The target is a co-chaperone DjlA N-terminal domain-containing protein from Planctomycetota.

Target sequence: MADFPEPADERGDSAESCSDVPDGAAVFPLIPDELGIHPLLLAVIHAVVFFDGSDVEVINDAAANEALNYFATYLQRLRGPDLMRIREDMDCLIAFGKQEGWPKEEMQFLQGFLKEFGVGQGKVQQDVL

Starting antibody Fv, numbered sequentially along each chain: VH: EVQLVQSGRGLVRPGGSLRLSCAASGFTFSEYAMSWVRQGPGMGLEWVSTIRDKGEKTYYVDSVKGRFTISRDNSKDTLFLHMTSLRAEDTAVYYCAKGDKRFNQPGYIGSWGQGTLVTVSS VL: DIVMTQSPSTLSASVGDRVTITCRASQSIGRNLAWYQQKPGKAPKLLMYKASFLETGVPSRFSGSGSGTEFTLTISSLQTDDFATYYCQKEKSYPLTFGPGTKVEIK

Predicted complex (target, then binder):
């Protein structure tokens, strides 16, 4: 009979837990509920970090790249109020990471996230003379 | 400021051995993968080896497998490359290099040491 | 193993020119590509990672694009500081192979 750990405390693990995350897996930090960031955005960011950042021994690279292409496809459908909400929530998340002193590489990831996935580009016409 | 200070130059005969070292400062060494990259005279860059942050996994280019050993001492913030059975084609400047800390990406290199010239000749 | 190639091997250009350097992988590598600049006698410097992300402190005249098997590095208006050799590198999966380099020389 296998027991899973009780719900994690504030830090996400117990001190006595064996490795719950395989070596080489990339895991985005748990974000406080008080920030009011859209839970679907957090879920997508967490998944992107896992697929893009994990070693090939954890996630096959070709499969990860294919999954990330699907994420980009669906994220590019954001428009109107939904897009504005996501931009606001990303700004909030970036501000939180800065306050927490997150490493440069993680801040660069967040700051470039929407652009890398082409979010908001579908409304900008390339018909400028 | 990230600093990677490498051991001095080496001159060795073919078949000989040499150990390079790289002293790290300005970052938490034990949290980063480290690599060696070499460049032969007038040649391009060649990735040689990478070691994970805890030393738990090592990777090598095929041409050095079985001859070179990458290691680290996280208590002294030092990276090593032990080279044996050296050949003329191993002549190069060897760069110590710091990898990315987050997302466990082994791939790109943000900071480089000054290089150590290794010459293998009779 | 995945082979990385670059073209051209050497490029002559003038200050102000738009410069484009191509890197190709023998198999798809997604966006797992970095670009480096190296000046004579110096260690390489990271310019870009994940094909299109600028490293901190790199001028915005540098841009990168591509995915799969074909990638480009573009310098929109070449400056005197940009005469150097440029290398691409496959990221993430081992071996972490470099391309052979593209030397950008003053015309």
């Amino acid at each position: 009979m296998a027991d899973f750990p009780e719900p994690a405390d504030e830090r996400g693990d117990s001190a006595e837990s064996c490795s719950d995350v395989p070596d080489g897996a990339a895991v985005f930090p748990l974000i406080p509920d008080e920030l009011g960031i859209h839970p679907l955005l957090l879920a997508v960011i967490h998944a992107v970090v896992f697929f893009d950042g994990s070693d090939v021994e954890v996630i096959n690279d070709a499969a990860a790249n294919e999954a990330l292409n699907y994420f980009a496809t669906y994220l590019q459908r954001l428009r109107g109020p939904d897009l504005m909400r996501i931009r606001e929530d990303m700004d909030c998340l970036i501000a939180f990471g800065k306050q927490e002193g997150w490493p440069k590489e993680e801040m660069q990831f967040l700051q470039g996230f929407l652009k890398e996935f082409g979010v908001g580009q579908g409304k900008v016409q390339q018909d400028v003379l | 400021e990230v600093q990677l200070v490498q051991s001095g130059r080496g001159l060795v005969r073919p078949g000989g051995s040499l150990r390079l070292s790289c002293a790290a400062s300005g970052f938490t060494f034990s949290e980063y993968a480290m690599s060696w990259v070499r460049q032969g005279p007038g040649m391009g860059l060649e990735w040689v080896s990478t070691i994970r942050d805890k030393g738990e996994k090592t990777y090598y280019v095929d041409s050095v497998k079985g001859r070179f050993t990458i290691s680290r001492d996280n208590s002294k913030d030092t990276l090593f490359l032990h080279m044996t059975s050296l050949r003329a084609e191993d002549t190069a400047v060897y760069y110590c290099a710091k990898g990315d800390k987050r997302f466990n990406q082994p791939g790109y290199i943000g900071s480089w040491g000054q290089g150590t010239l290794v010459t293998v000749s009779s | 193993d995945i082979v990385m190639t670059q073209s051209p091997s050497t490029l002559s250009a003038s200050v102000g020119d738009r410069v484009t350097i191509t890197c190709r992988a023998s198999q798809s590598i997604g966006r797992n590509l970095a670009w480096y600049q190296q000046k004579p006698g110096k260690a390489p410097k990271l310019l870009m990672y994940k094909a299109s992300f600028l490293e901190t402190g790199v001028p915005s005249r540098f841009s990168g694009s591509g995915s799969g098997t074909e990638f480009t590095l573009t310098i929109s208006s070449l400056q005197t500081d940009d005469f150097a050799t440029y290398y691409c590198q496959k990221e993430k999966s081992y071996p972490l192979t470099f391309g052979p380099g593209t030397k950008v020389e003053i015309k």

All structures and effects of edits described here are inferred from computed predictions, not measured.

The first step is H:N104V, in CDR-H3 (H: and L: mark the binder's heavy and light chains; target residues have no prefix). The starting design, our initial reference, cannot be placed reliably on the target, so H:N104 has no assignable contacts. Once H:N104V is introduced, the Fv is predicted to become a weaker binder. Its placement stays uncertain, leaving no structural explanation, and the edit is dropped.

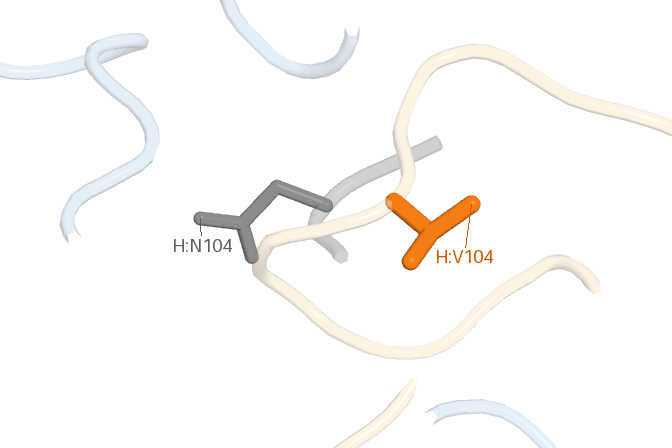
H:N104V, with the old side chain gray and the new one orange; target residues, blue in close-ups, are too distant to be drawn here. These views use one predicted model apiece and draw its polar contacts as dashes; the description keeps to bonds found in a majority of the models.

The next step, H:R102F, changes another CDR-H3 residue with no assignable partners. When it is introduced, the modelled complex is far tighter. The binder now takes a definite position, with H:F102 against D52, G53, E105 and F109. The ring probably provides an anchor by covering the small G53 and meeting the aromatic F109, which a flexible arginine seems unable to do despite the acids nearby. This variant becomes the reference.

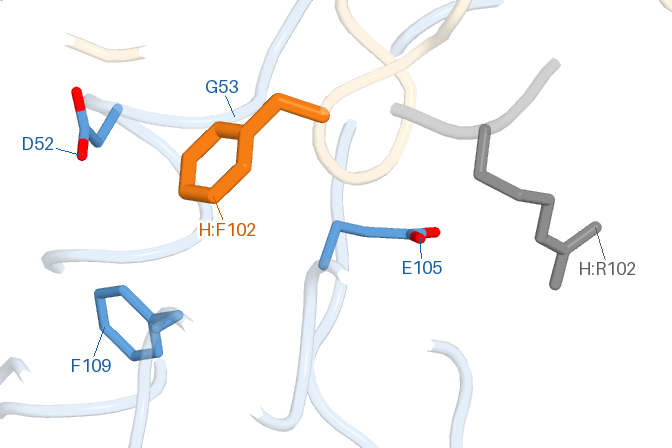
H:R102F with target residues D52, G53, E105 and F109.

L:S28A removes the hydroxyl from a CDR-L1 serine that only grazes N65. If we introduce it, we see steady predicted binding. The alanine is just as marginal a neighbor of N65, suggesting that the hydroxyl contributes little. The reference keeps L:S28.

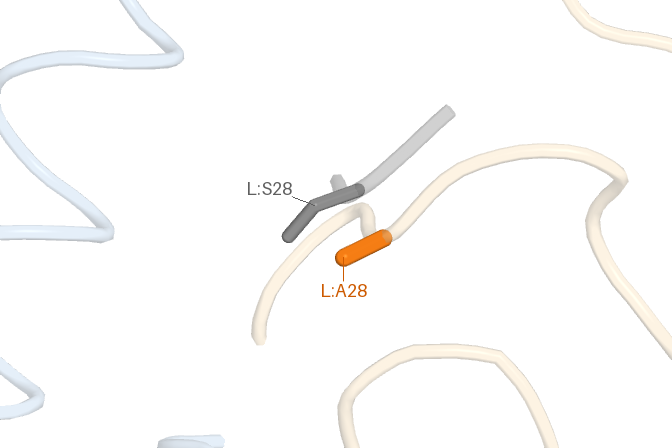
L:S28A, with no target residue near enough to be drawn.

H:F103S replaces a CDR-H3 ring that lies among A26, V49, G53, E106 and F109. For this variant, the computed affinity declines sharply. The binder can no longer be placed with confidence. A small polar side chain presumably cannot fill this largely hydrophobic pocket, and H:F103 stays.

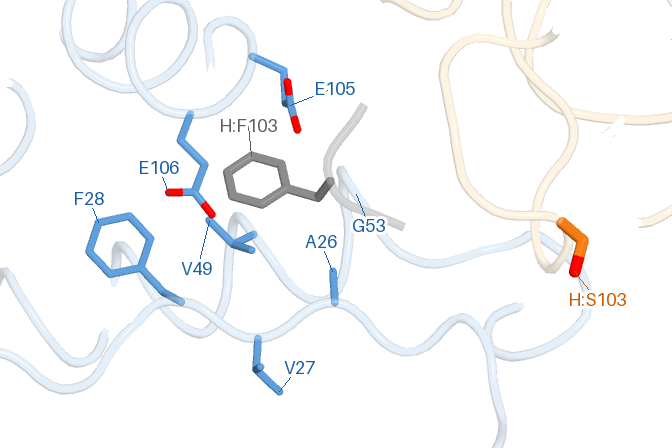
H:F103S with target residues A26, V27, F28, V49, G53, E105 and E106.

H:N104S and L:F53Y come together. H:N104 touches G24 and A25 and hydrogen-bonds to the backbones of A25 and G53, while L:F53, in CDR-L2, rests against Q108 and E116. Once both are introduced, the Fv is predicted to become a tighter binder. H:S104 keeps those hydrogen bonds and sits against G24 and A26, and L:Y53 retains Q108 but leaves E116. Serine may fit the target loop more easily, and tyrosine may suit a polar surface, but this step cannot separate their effects. Both enter the reference.

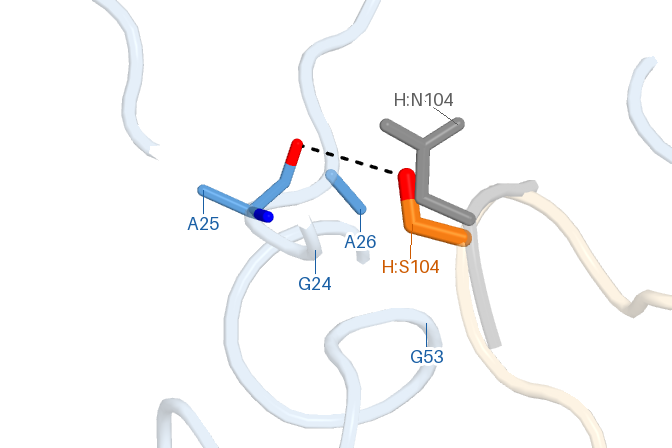
H:N104S with target residues G24, A25, A26 and G53.

H:Q105A shortens a CDR-H3 glutamine that lies along G53 and S54, hydrogen-bonds to the backbones of D52 and S54, and pairs its own backbone with that of G53. When it is introduced, the predicted complex is about as tight as before. Alanine preserves the G53 contact and main-chain bond, and L:K92 gains a hydrogen bond to the D52 backbone. The main chain may be what matters here, or the lysine may compensate. The reference is unchanged.

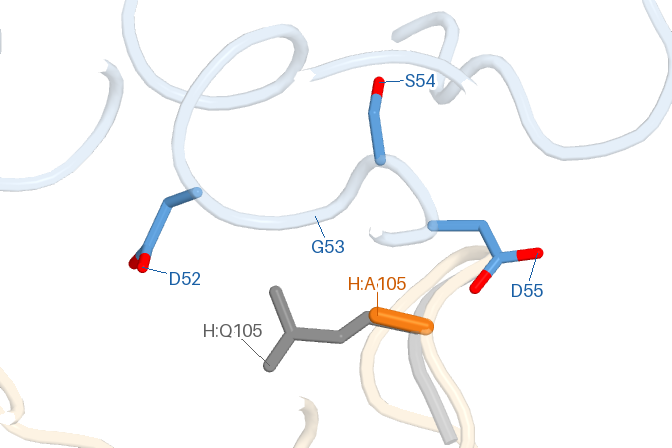
H:Q105A with target residues D52, G53, S54 and D55.

The next step pairs H:R52K with H:G99L. H:R52, in CDR-H2, forms a salt bridge with D55, while H:G99, in CDR-H3, makes no lasting target contact. If we introduce the pair, we see tighter predicted binding. H:K52 keeps the bridge, H:L99 still has no consistent partner, and H:F103 loses touch with A26 and E105. These contacts do not explain the gain. Leucine might steady the loop, but neither edit can be credited alone. Both are carried forward.

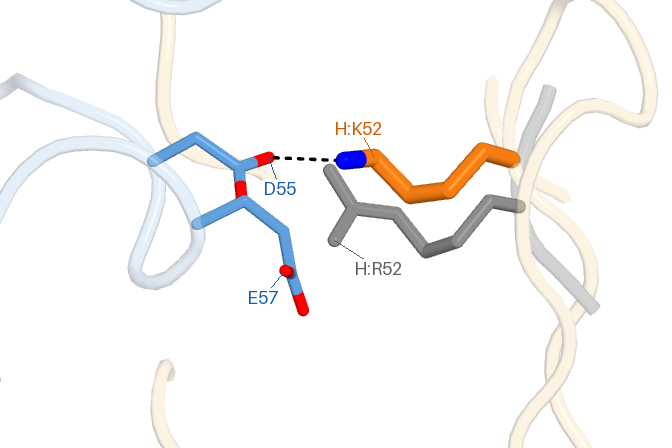
H:R52K with target residues D55 and E57.

H:K54V is combined with L:S93E. H:K54, in CDR-H2, has no stable partner on the target, whereas L:S93, in CDR-L3, touches and hydrogen-bonds to D61. For this variant, the predicted affinity declines steeply. H:V54 remains unengaged, but L:E93 puts a negative charge beside D61. Elsewhere, L:Y49 loses its packing against Q108, and L:K92 gains a bond to the S54 backbone. Trading a hydrogen bond for repulsion is the likeliest cause, though removing a lysine from the binder of an acidic target may also count. Neither edit is kept.

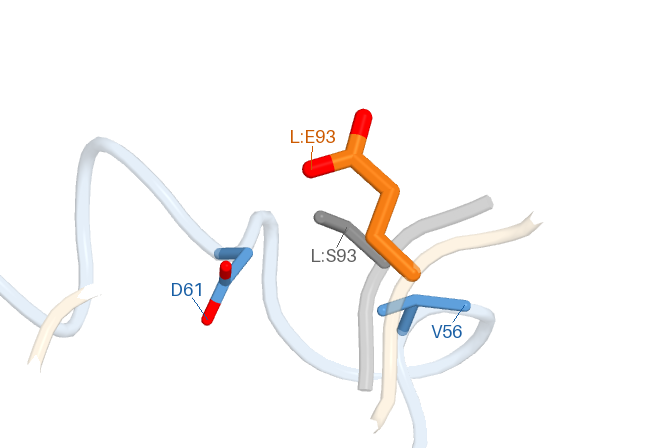
L:S93E with target residues V56 and D61.

H:F102L puts an aliphatic side chain in place of the ring that now contacts D52, G53 and F109. Once it is introduced, the Fv is expected to become a weaker binder. Leucine leaves those partners for E105 and E106, while L:S67 picks up a hydrogen bond to the D127 backbone. Hydrophobicity alone seems insufficient, and the broad, flat face of phenylalanine probably matters. H:F102 stays.

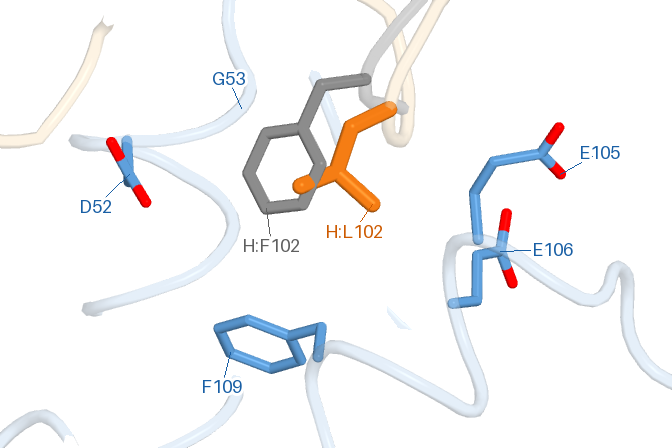
H:F102L with target residues D52, G53, E105, E106 and F109.

H:S104N restores the original asparagine, alongside L:R31M in CDR-L1. H:S104 touches G24 and A26 and bonds to the A25 and G53 backbones, and L:R31 forms a salt bridge with E116. When both edits are introduced, the modelled complex is far weaker. Asparagine lies along G24 through A26 and keeps the G53 bond but lacks the one to A25. Methionine reaches E116 and F117 with no charge to offer. Either lost polar interaction could contribute, and the pair is discarded.

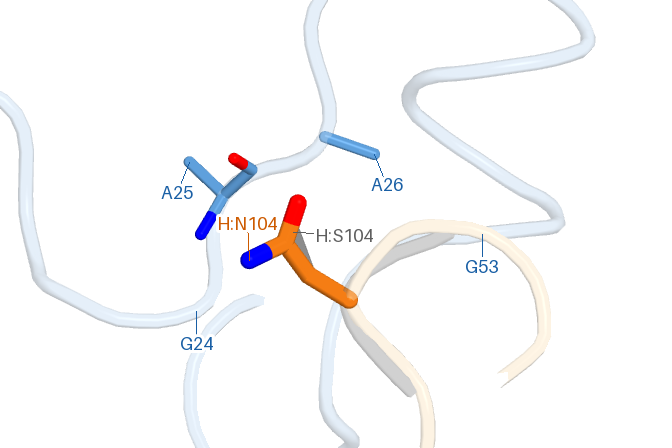
H:S104N with target residues G24, A25, A26 and G53.

H:P106L and L:Y94D alter a CDR-H3 proline that skims D55 and a CDR-L3 tyrosine that leans on V56. If we introduce them, we see looser predicted binding. Leucine hardly reaches D55 either, and L:D94 has no steady contact. Losing the cover on V56 while adding an acid near an acidic loop is a plausible cause, although the proline may also help shape CDR-H3. The reference stands.

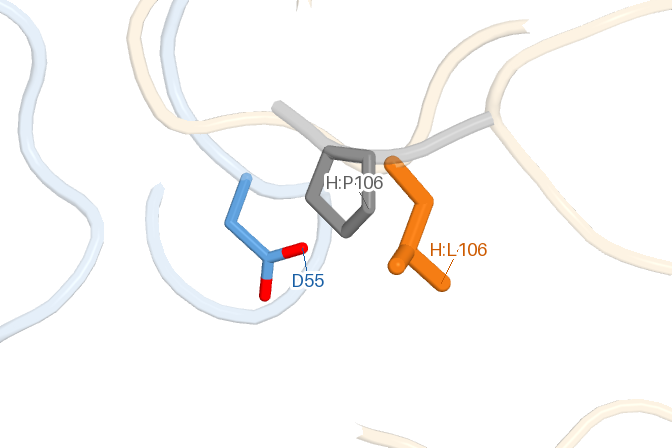
H:P106L with target residue D55.

H:Y59F removes the hydroxyl from a CDR-H2 tyrosine that hydrogen-bonds to E57. For this variant, the computed affinity holds steady. Phenylalanine only brushes E57 and L:Y94 slips off V56, but H:K52 gains a salt bridge with E57, which may offset those losses. H:Y59 is retained.

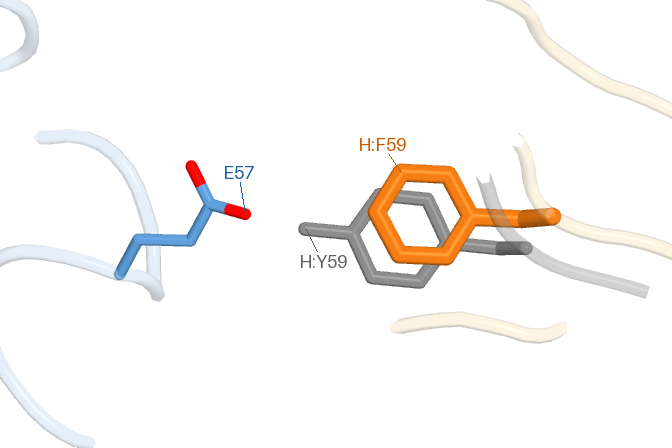
H:Y59F with target residue E57.

H:F103D places a carboxylate where the reference's ring meets F28, V49, G53, E106 and F109. Once it is introduced, the Fv is predicted to become a much weaker binder. Aspartate touches only G53, and neighboring H:F102 shifts from D52, G53 and F109 to E105. As with serine, the pocket is probably left unfilled, now with an unfavorable charge near E106. H:F103 also appears to help seat H:F102. The edit is dropped.

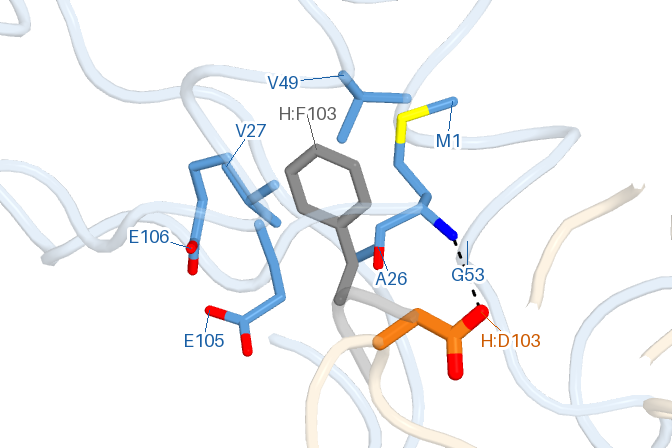
H:F103D with nearby target residues, including A26, V49, G53, E105 and E106.

H:S104R comes with L:K92H. H:S104 sits against G24 and A26, bonded to the A25 and G53 backbones. L:K92, in CDR-L3, touches V56, bonds to the F51 backbone and forms a salt bridge with D61. When both edits are introduced, the predicted complex is weaker. Arginine bonds to the backbone of D23 instead of A25. Histidine contacts D55, V56 and D61, but loses the F51 bond and replaces the bridge with a hydrogen bond. New bonds from H:Q105 and L:K50 to the target backbone evidently do not compensate. Bulk at H:104 or lost charge at L:92 could be responsible, and neither edit is kept.

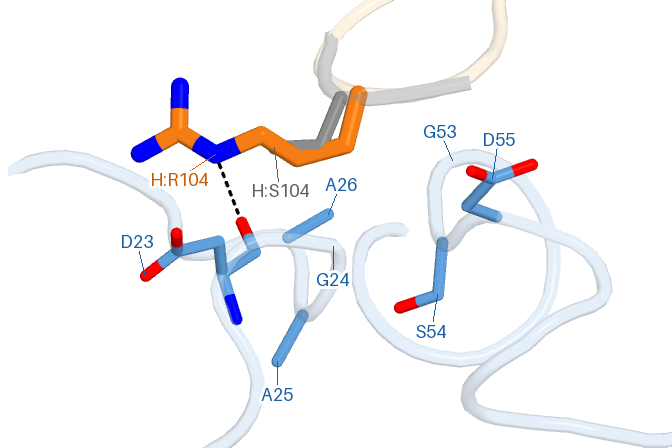
H:S104R with target residues D23 through A26 and G53 through D55.

L:L54N changes a CDR-L2 residue whose backbone hydrogen-bonds to Q108. If we introduce it, we see essentially unchanged predicted binding. The bond persists, presumably because it does not depend on the side chain. The reference keeps L:L54.

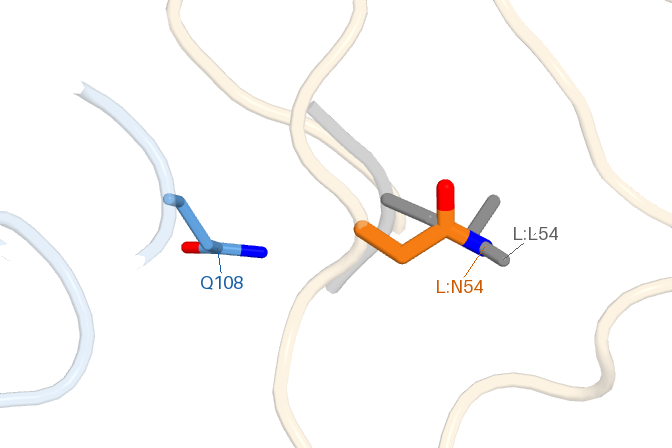
L:L54N with target residue Q108.

H:F102L returns, this time with L:S28N. H:F102 lies against D52, G53 and F109, and L:S28 is at the fringe of N65. For this variant, the modelled affinity declines. Leucine again moves to E105 and E106, H:F103 exchanges F28 for A26, and L:N28 makes only glancing contact with N65 and N69. The result resembles H:F102L alone, so the missing ring probably accounts for it. Both edits are set aside.

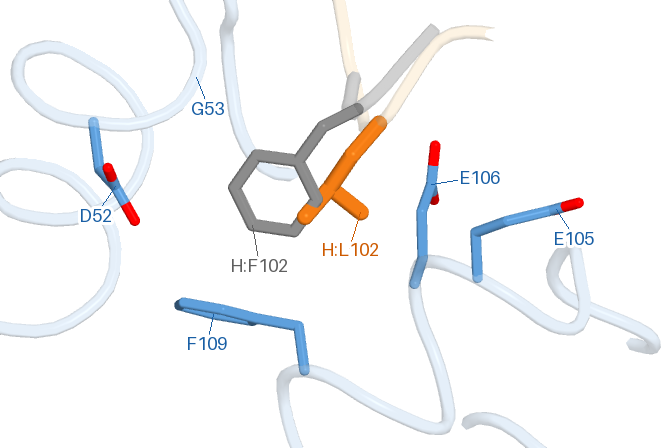
H:F102L in the paired variant, with target residues D52, G53, E105, E106 and F109.

L:R31M is now made by itself, replacing the arginine that lies against E116 and pairs with its charge. Once it is introduced, the Fv is predicted to become a weaker binder. Methionine touches E116 and F117, but this apparently cannot replace the salt bridge, so L:R31 stays. The loss is smaller than when H:S104N accompanies it, suggesting that serine suits H:104 better than asparagine does.

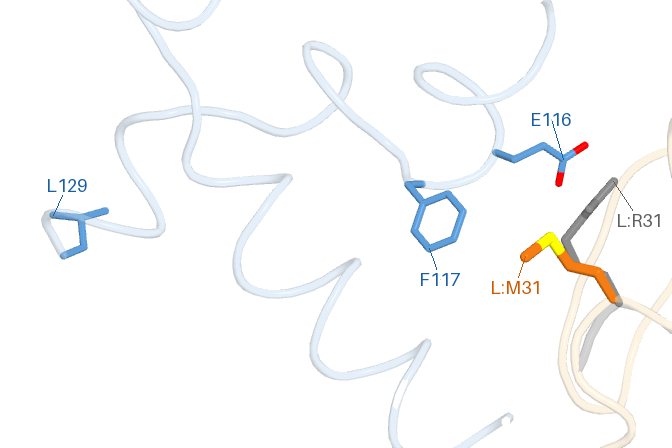
L:R31M with target residues E116, F117 and L129.

The best design overall carries H:R52K, H:G99L, H:R102F, H:N104S and L:F53Y. It has a confidently modelled interface and is predicted to bind far more tightly than the start.

Final design: VH: EVQLVQSGRGLVRPGGSLRLSCAASGFTFSEYAMSWVRQGPGMGLEWVSTIKDKGEKTYYVDSVKGRFTISRDNSKDTLFLHMTSLRAEDTAVYYCAKLDKFFSQPGYIGSWGQGTLVTVSS VL: DIVMTQSPSTLSASVGDRVTITCRASQSIGRNLAWYQQKPGKAPKLLMYKASYLETGVPSRFSGSGSGTEFTLTISSLQTDDFATYYCQKEKSYPLTFGPGTKVEIK

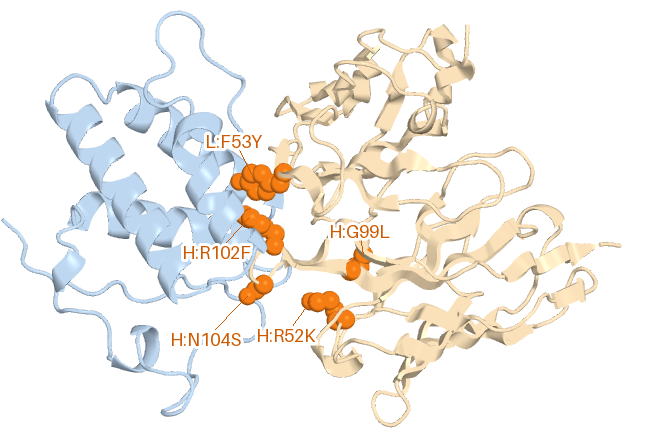
The whole final complex, with the target pale blue, the binder pale orange and side chains that differ from the start as orange spheres.

Against this target, the predictions favor adjacent aromatic rings in CDR-H3 above all. H:F102 covers D52, G53 and F109, while H:F103 fills the pocket lined by F28, V49 and F109. Next to them, a small polar H:S104 suits the G24 to A26 loop, and the main chain of H:104 and H:105 bonds to G53.

Around this core, the favored design meets the target's acids with positive charges and hydrogen-bond donors. L:R31 pairs with E116, the only one of its salt bridges removed by a single edit. H:K52 pairs with D55 and L:K50 with D52, while L:N32, L:K92 and L:S93 converge on D61. Tyrosines L:Y49 and L:Y53 cover Q108, and L:Y94 covers V56. H:L99 is favored together with H:K52, though their separate contributions are unknown. The substitutions tried at L:28, L:54, H:59 and H:105 appear tolerated, so these positions offer room for variation.

The predictions argue against leucine or arginine at H:102, small polar or acidic residues at H:103, and loss of the charge at L:31. With less certainty, since the evidence comes from paired edits, they also disfavor larger side chains at H:104, replacing L:K92, and acids at L:93 or L:94 facing the target's already acidic surface.